Biochemist: The target is an Ecp2 effector protein domain-containing protein from Sordariaceae.

Target sequence: MVNLLTLSFAAVALTPLAGAVPTTRDVASAPAPFSFAKWVDDIIAKPEEAATPQQALDAYYAYVNSTSTDNVLPETASKMHKRAMCNTVVGKQAPIPDAVECINYLARLNTQTCEVYRGTNHVSFVVRGNAEMIGVRPDTNGASTICNNVARAGGKIMDACSRADNTVEGEEITPDAAAIAVHIIQRGGY

Starting minibinder: DEYPISEEEIETVKKNLRKAIDSGKVDWLEVRYGLAILRAADDEDKDELYERLLELYAKKAETDPEYREEYEMLKAMYEEFSED

This is the structural model for those sequences.
Amino acid sequence: MVNLLTLSFAAVALTPLAGAVPTTRDVASAPAPFSFAKWVDDIIAKPEEAATPQQALDAYYAYVNSTSTDNVLPETASKMHKRAMCNTVVGKQAPIPDAVECINYLARLNTQTCEVYRGTNHVSFVVRGNAEMIGVRPDTNGASTICNNVARAGGKIMDACSRADNTVEGEEITPDAAAIAVHIIQRGGY
Amino acid sequence: DEYPISEEEIETVKKNLRKAIDSGKVDWLEVRYGLAILRAADDEDKDELYERLLELYAKKAETDPEYREEYEMLKAMYEEFSED
Repeated sequence: MVNLLTLSFAAVALTPLAGAVPTTRDVASAPAPFSFAKWVDDIIAKPEEAATPQQALDAYYAYVNSTSTDNVLPETASKMHKRAMCNTVVGKQAPIPDAVECINYLARLNTQTCEVYRGTNHVSFVVRGNAEMIGVRPDTNGASTICNNVARAGGKIMDACSRADNTVEGEEITPDAAAIAVHIIQRGGY
Repeated sequence: DEYPISEEEIETVKKNLRKAIDSGKVDWLEVRYGLAILRAADDEDKDELYERLLELYAKKAETDPEYREEYEMLKAMYEEFSED
């Protein structure tokens, strides 16, 4: 909020009345793009230095608000990485703040096992508030991944599927041989 | 680096989808998530299998409301990615 001011246009120096010249120190500054996938990578690489869930949310809101006239993800980048599917279950959007808490939990489990047990198609990995992250397989043969890969899929879902009404629902495949379809969805909505 | 979807998994997914098409007996989780895996892998047969399964679901939806929702979701998935 404070650093990018459309009101003052800090990139433009003004000389109001006293002859003092305000200096714009960030004339080329643009707000840094925010990415939930990047945030997850930060947690995995440096968990003690990574943004907390609230800090990540604040950065997301600041970014979205700074680009609100163009609140659509780039089409070209989306084409190359458009593995995430959005709005795959009607009426089951999750609150973004709760989804961020789910992702933070799974990322910090790091290399612990996240498993879709043999005998079922799906498992709930985490619930926070009214959000849930689940793993799904097309069979009942069992599959396991590391929980930070579930979080990585979650970060991609957030980047592709977050909506202006502060909700998200989507699906992305884990980036490993387990090929677990990760959903972010309303609690109990699967 | 990454942990790519194995070729063994891809072949198993395709085998199961073709069996469903040939028999006309579909399971939504197998269809939806099998196709999602093929799309993630950018498999060369993904569009063929999408089209055959979409046609099968369209036919089932003509007489069974339970399949209508699944057909509409499958159709939306296909249209979203076939334009790219």

Structural biologist: All structures and outcomes here are computed predictions, plausible but unconfirmed by measurement.

Biochemist: The binder's L29, in helix 2, rests against target N121. Tell me if L to P at position 29 compromises predicted binding.

Structural biologist: Yes, severely, and no reliable pose emerges. Proline lacks a backbone NH and probably distorts the helix.

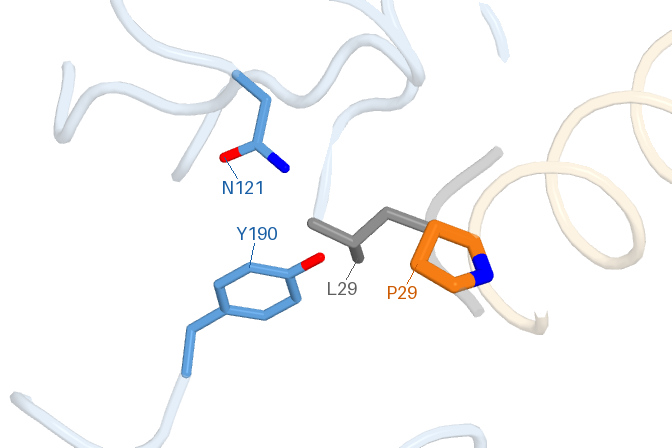
L to P at position 29 near target N121 and Y190, with the old side chain gray, the new orange and target residues blue. Here and below, any dashes link polar atoms that lie close in one sampled model; the text follows the consensus of the predictions, so the two can differ.

Biochemist: Take S to L at position 6, E to K at 9 and I to A at 37. S6 grazes target A177, E9 forms a salt bridge with R137, and I37 lies against P138 and A179. How should this variant rank against the reference, the best design so far?

Structural biologist: Below it in predicted binding, with an uncertain pose. Lysine may repel R137 and alanine may leave a hydrophobic gap, but neither effect is isolated.

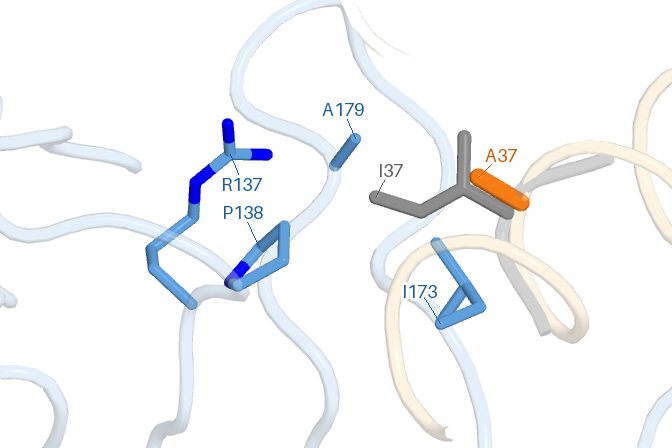
I to A at position 37, laid onto the earlier pose, near target P138 and A179.

Biochemist: Consider Y to I at position 3, E to D at 9 and M to F at 77. Y3 meets target P175, E9 pairs with R137, and M77 contacts M85. Does this variant outperform the reference?

Structural biologist: No, it is predicted to underperform, without a dependable pose. Three contacting side chains change shape together, so the cause is unclear.

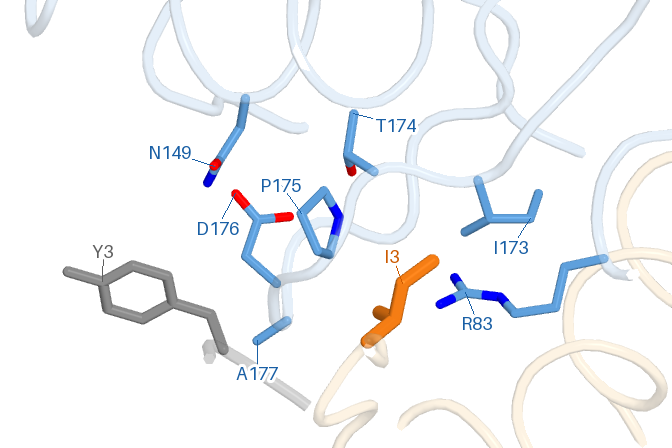
Y to I at position 3, laid onto the earlier pose, near target I173 and P175.

Biochemist: What is your verdict on R to G at position 32 with R to K at 39? R32 hydrogen-bonds to target T88 and forms a salt bridge with E171; R39 leans on M85.

Structural biologist: A large predicted hindrance, leaving the pose unresolved. Glycine removes the salt bridge and tends to loosen helices, though lysine could contribute.

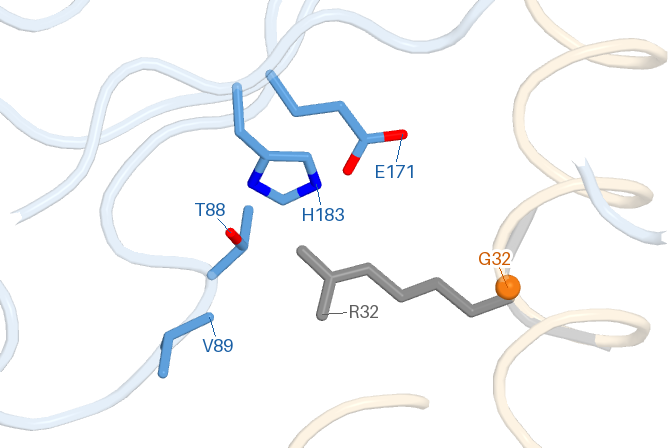
R to G at position 32, laid onto the earlier pose, near target T88 and E171.

Biochemist: P4 shares a backbone hydrogen bond with target A177, and D84 brushes target K79 and K82. Comment on whether P to R at position 4 with D to Q at 84 favors binding.

Structural biologist: The pair disfavors predicted binding, and placement is uncertain. Both make the binder more positive, which may suit those lysines poorly.

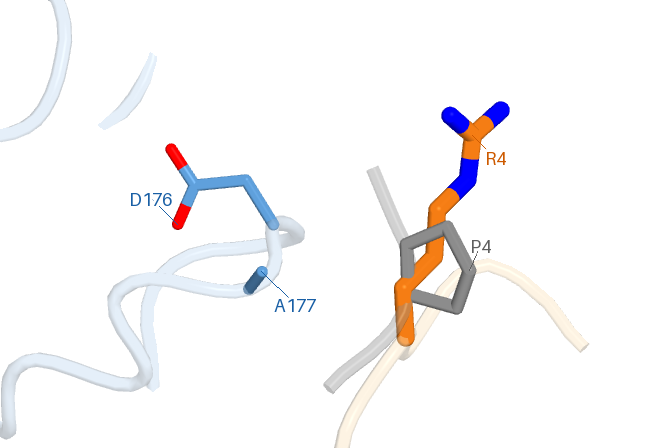
P to R at position 4 near target D176 and A177.

Biochemist: The binder's E2 has no lasting target contact. Does E to Y at position 2 compromise binding?

Structural biologist: Yes, predicted binding falls sharply and no trustworthy pose remains. The contacts don't explain why.

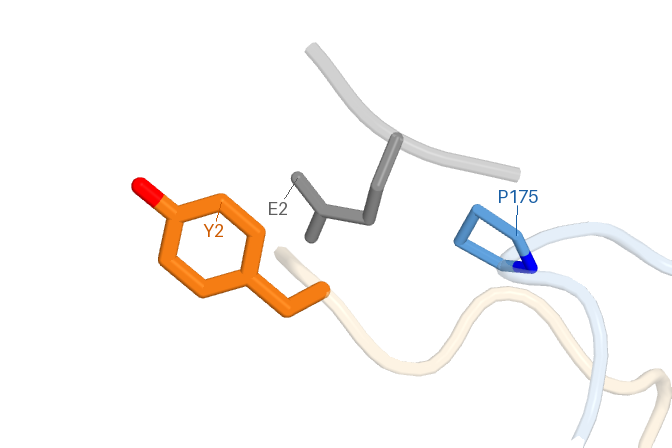
E to Y at position 2, laid onto the earlier pose, near target P175.

Biochemist: The binder's E80, in helix 4, just reaches target M85. Where does E to F at position 80 rank?

Structural biologist: Above the reference in predicted binding, so it becomes the new reference. F80 settles against target A84 and M85, although R32 no longer packs against T88, nor R39 against M85. An aromatic ring probably suits this nonpolar patch better than a carboxylate.

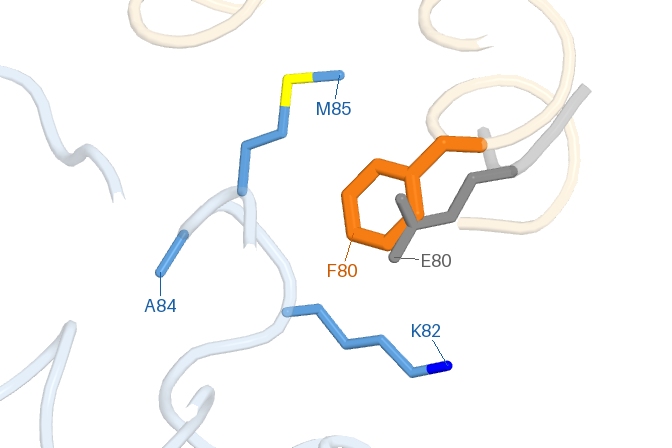
E to F at position 80 near target A84 and M85.

Biochemist: L29 touches target N121, while D84 now has no stable partner. Does L to I at position 29 with D to V at 84 outperform the reference?

Structural biologist: No, it is predicted to underperform greatly, with no reliable pose. Isoleucine branches near the backbone and may fit the helix poorly, but valine could equally be responsible.

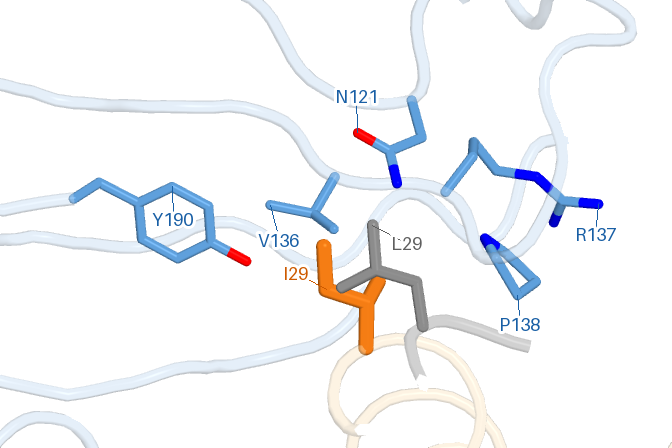
L to I at position 29 near target N121 and P138.

Biochemist: Your verdict on A to L at position 36, R to I at 39 and M to Q at 73? A36 lightly contacts target E171 and I173, R39 skims R83, and M73 skims T88.

Structural biologist: A predicted help, and all three carry forward. L36 nestles against target M85 and I173, I39 and Q73 make no consistent contact, and the binder's Y33 stops packing against H183. Leucine plausibly fills hydrophobic space that alanine leaves empty, though no variant tests it alone.

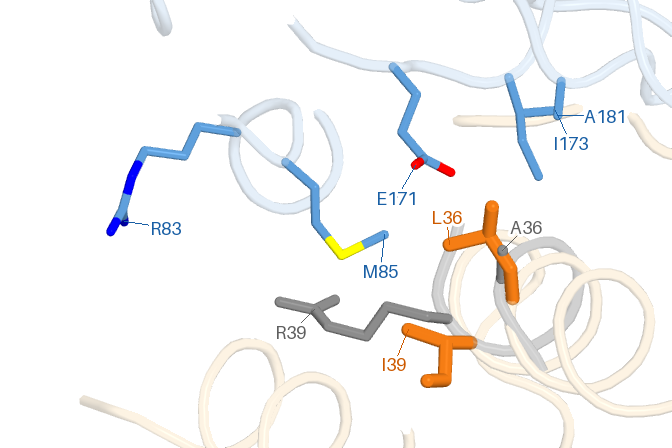
A to L at position 36 and R to I at 39 near target R83, M85 and I173.

Biochemist: P4 now only grazes target D176 and A177. Does P to K at position 4 favor or disfavor binding?

Structural biologist: It strongly disfavors predicted binding. The binder shifts, and lysine makes the same faint contacts, with no salt bridge to D176. Together with the arginine variant, this suggests positive charge is unwelcome here.

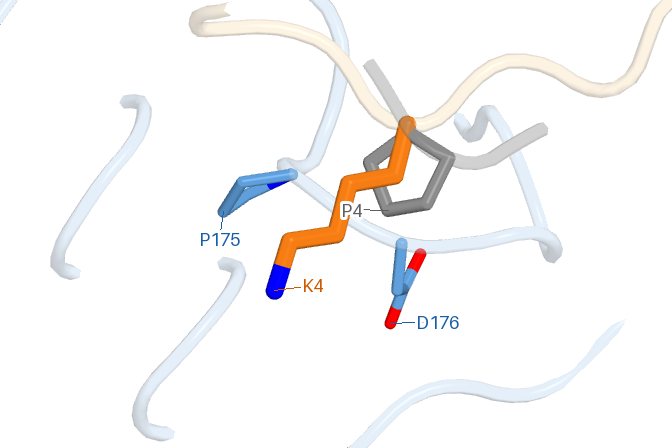
P to K at position 4 near target P175 and D176.

Biochemist: Tell me if E to N at position 30, Y to V at 50 and F to W at 81 compromise binding. E30 brushes target P138, Y50 has no regular partner, and F81 rests on M85.

Structural biologist: Yes, heavily, in the prediction. N30 still brushes P138, while V50 and W81 hold no contact. The pose moves: E9 loses its salt bridge, and Y33 leaves target V136 and gains hydrogen bonds to R137 and the A179 backbone. Tryptophan may be too bulky, but it isn't tested separately.

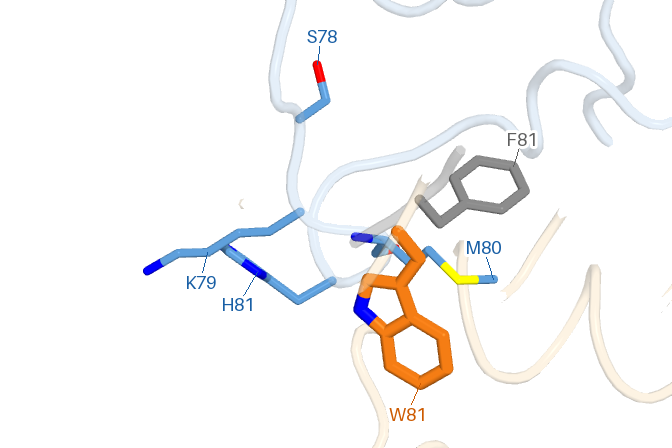
F to W at position 81, with the old binder laid onto the new pose, near target M80 and H81.

Biochemist: The binder's K46, in helix 3, makes no persistent target contact. How does K to L at position 46 rank?

Structural biologist: Far below the reference in predicted binding. Leucine finds no partner either, yet the binder moves, and Y33 trades target V136 and H183 for R137 and the A179 backbone. The effect is presumably indirect.

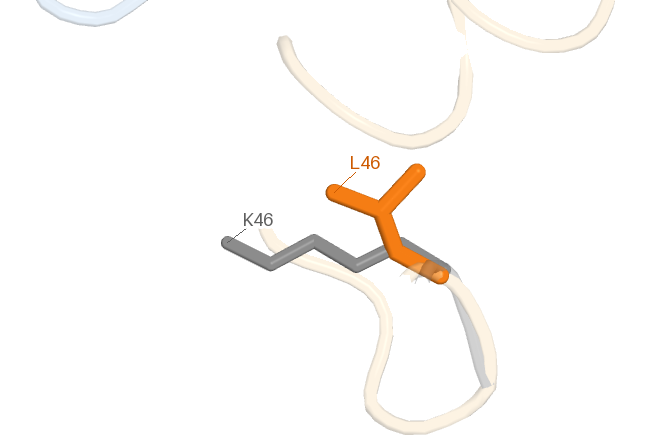
K to L at position 46, with the old binder laid onto the new pose and no target residue close enough to draw.

Biochemist: E9 pairs with target R137 but sits near the like-charged D139; K60 lacks stable contacts. Does E to T at position 9 with K to L at 60 outperform the reference?

Structural biologist: Yes, it is predicted to, and both are kept. T9 only skims target R137 and A177, L60 stays uninvolved, and F80 loses some packing against R83. The salt bridge appears dispensable. Relieving repulsion from D139 may help, but so might L60.

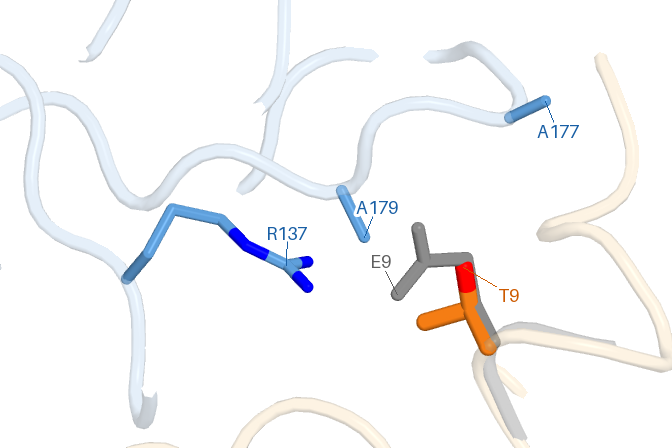
E to T at position 9 near target R137, A177 and A179.

Biochemist: With P4 still in faint contact with target D176 and A177, is P to D at position 4 a help, a hindrance or neither?

Structural biologist: A predicted help, giving a new reference. D4 restores the backbone hydrogen bond to A177, and neighboring Y3 gains packing against target K82 and E172, plus a hydrogen bond to E172. Aspartate may let the loop settle differently. Simple charge pairing can't explain its advantage over lysine, since D176 is also acidic.

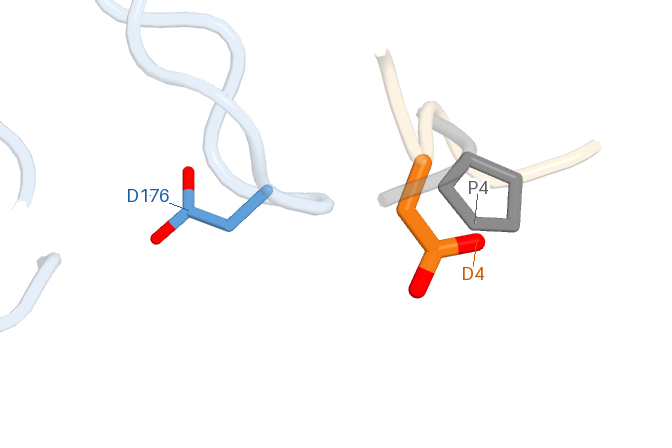
P to D at position 4 near target D176.

Biochemist: The binder's F80 now covers target R83, A84 and M85, with a backbone hydrogen bond to R83. Comment on F to I at position 80.

Structural biologist: It greatly disfavors predicted binding. I80 keeps none of those contacts, Y3 loses target K82, and L36 loses E171. Hydrophobicity alone seems insufficient; the ring's breadth and reach probably matter.

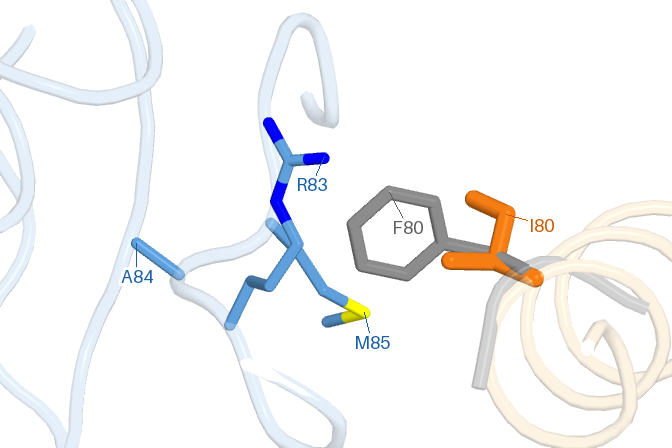
F to I at position 80 near target R83, A84 and M85.

Biochemist: Which design is best overall?

Structural biologist: The one carrying D4, T9, L36, I39, L60, Q73 and F80. Its predicted binding is far better than the starting design's, and its interface is modelled with confidence.

Final sequence: DEYDISEETIETVKKNLRKAIDSGKVDWLEVRYGLLILIAADDEDKDELYERLLELYAKLAETDPEYREEYEQLKAMYEFFSED

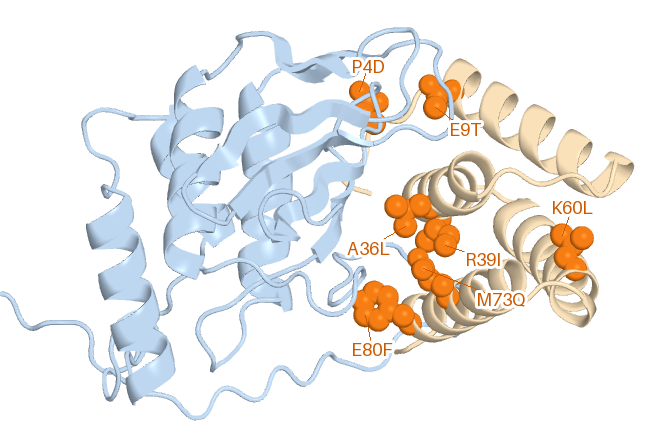
The final complex, with target pale blue, binder pale orange and side chains that differ from the start as orange spheres.

Biochemist: What does this target want from a binder?

Structural biologist: The predictions favor a largely hydrophobic helix 2. L36 meets target I173, I37 meets P138 and A179, and L29 meets N121. Y33 packs against V136, P138 and A181 while hydrogen-bonding to H183 and Y190, and R32 supplies a positive charge for E171. Y33 is never varied, so its role is inferred from contacts.

They also favor large nonpolar side chains along the target's loop from M80 to M85: the binder's F80 above all, with I39, Y50, M77, Y78 and F81. The binder's K46 hydrogen-bonds to that loop's backbone, and its E83 pairs with target R83. Near the binder's N-terminus, they favor Y3 against target E172 and aspartate at position 4 beside A177.

The clearest things to avoid, by prediction, are proline at binder position 29, lysine at 4, isoleucine at 80, tyrosine at 2 and leucine at 46. Those last two show that a residue can matter even when it has no apparent target contact.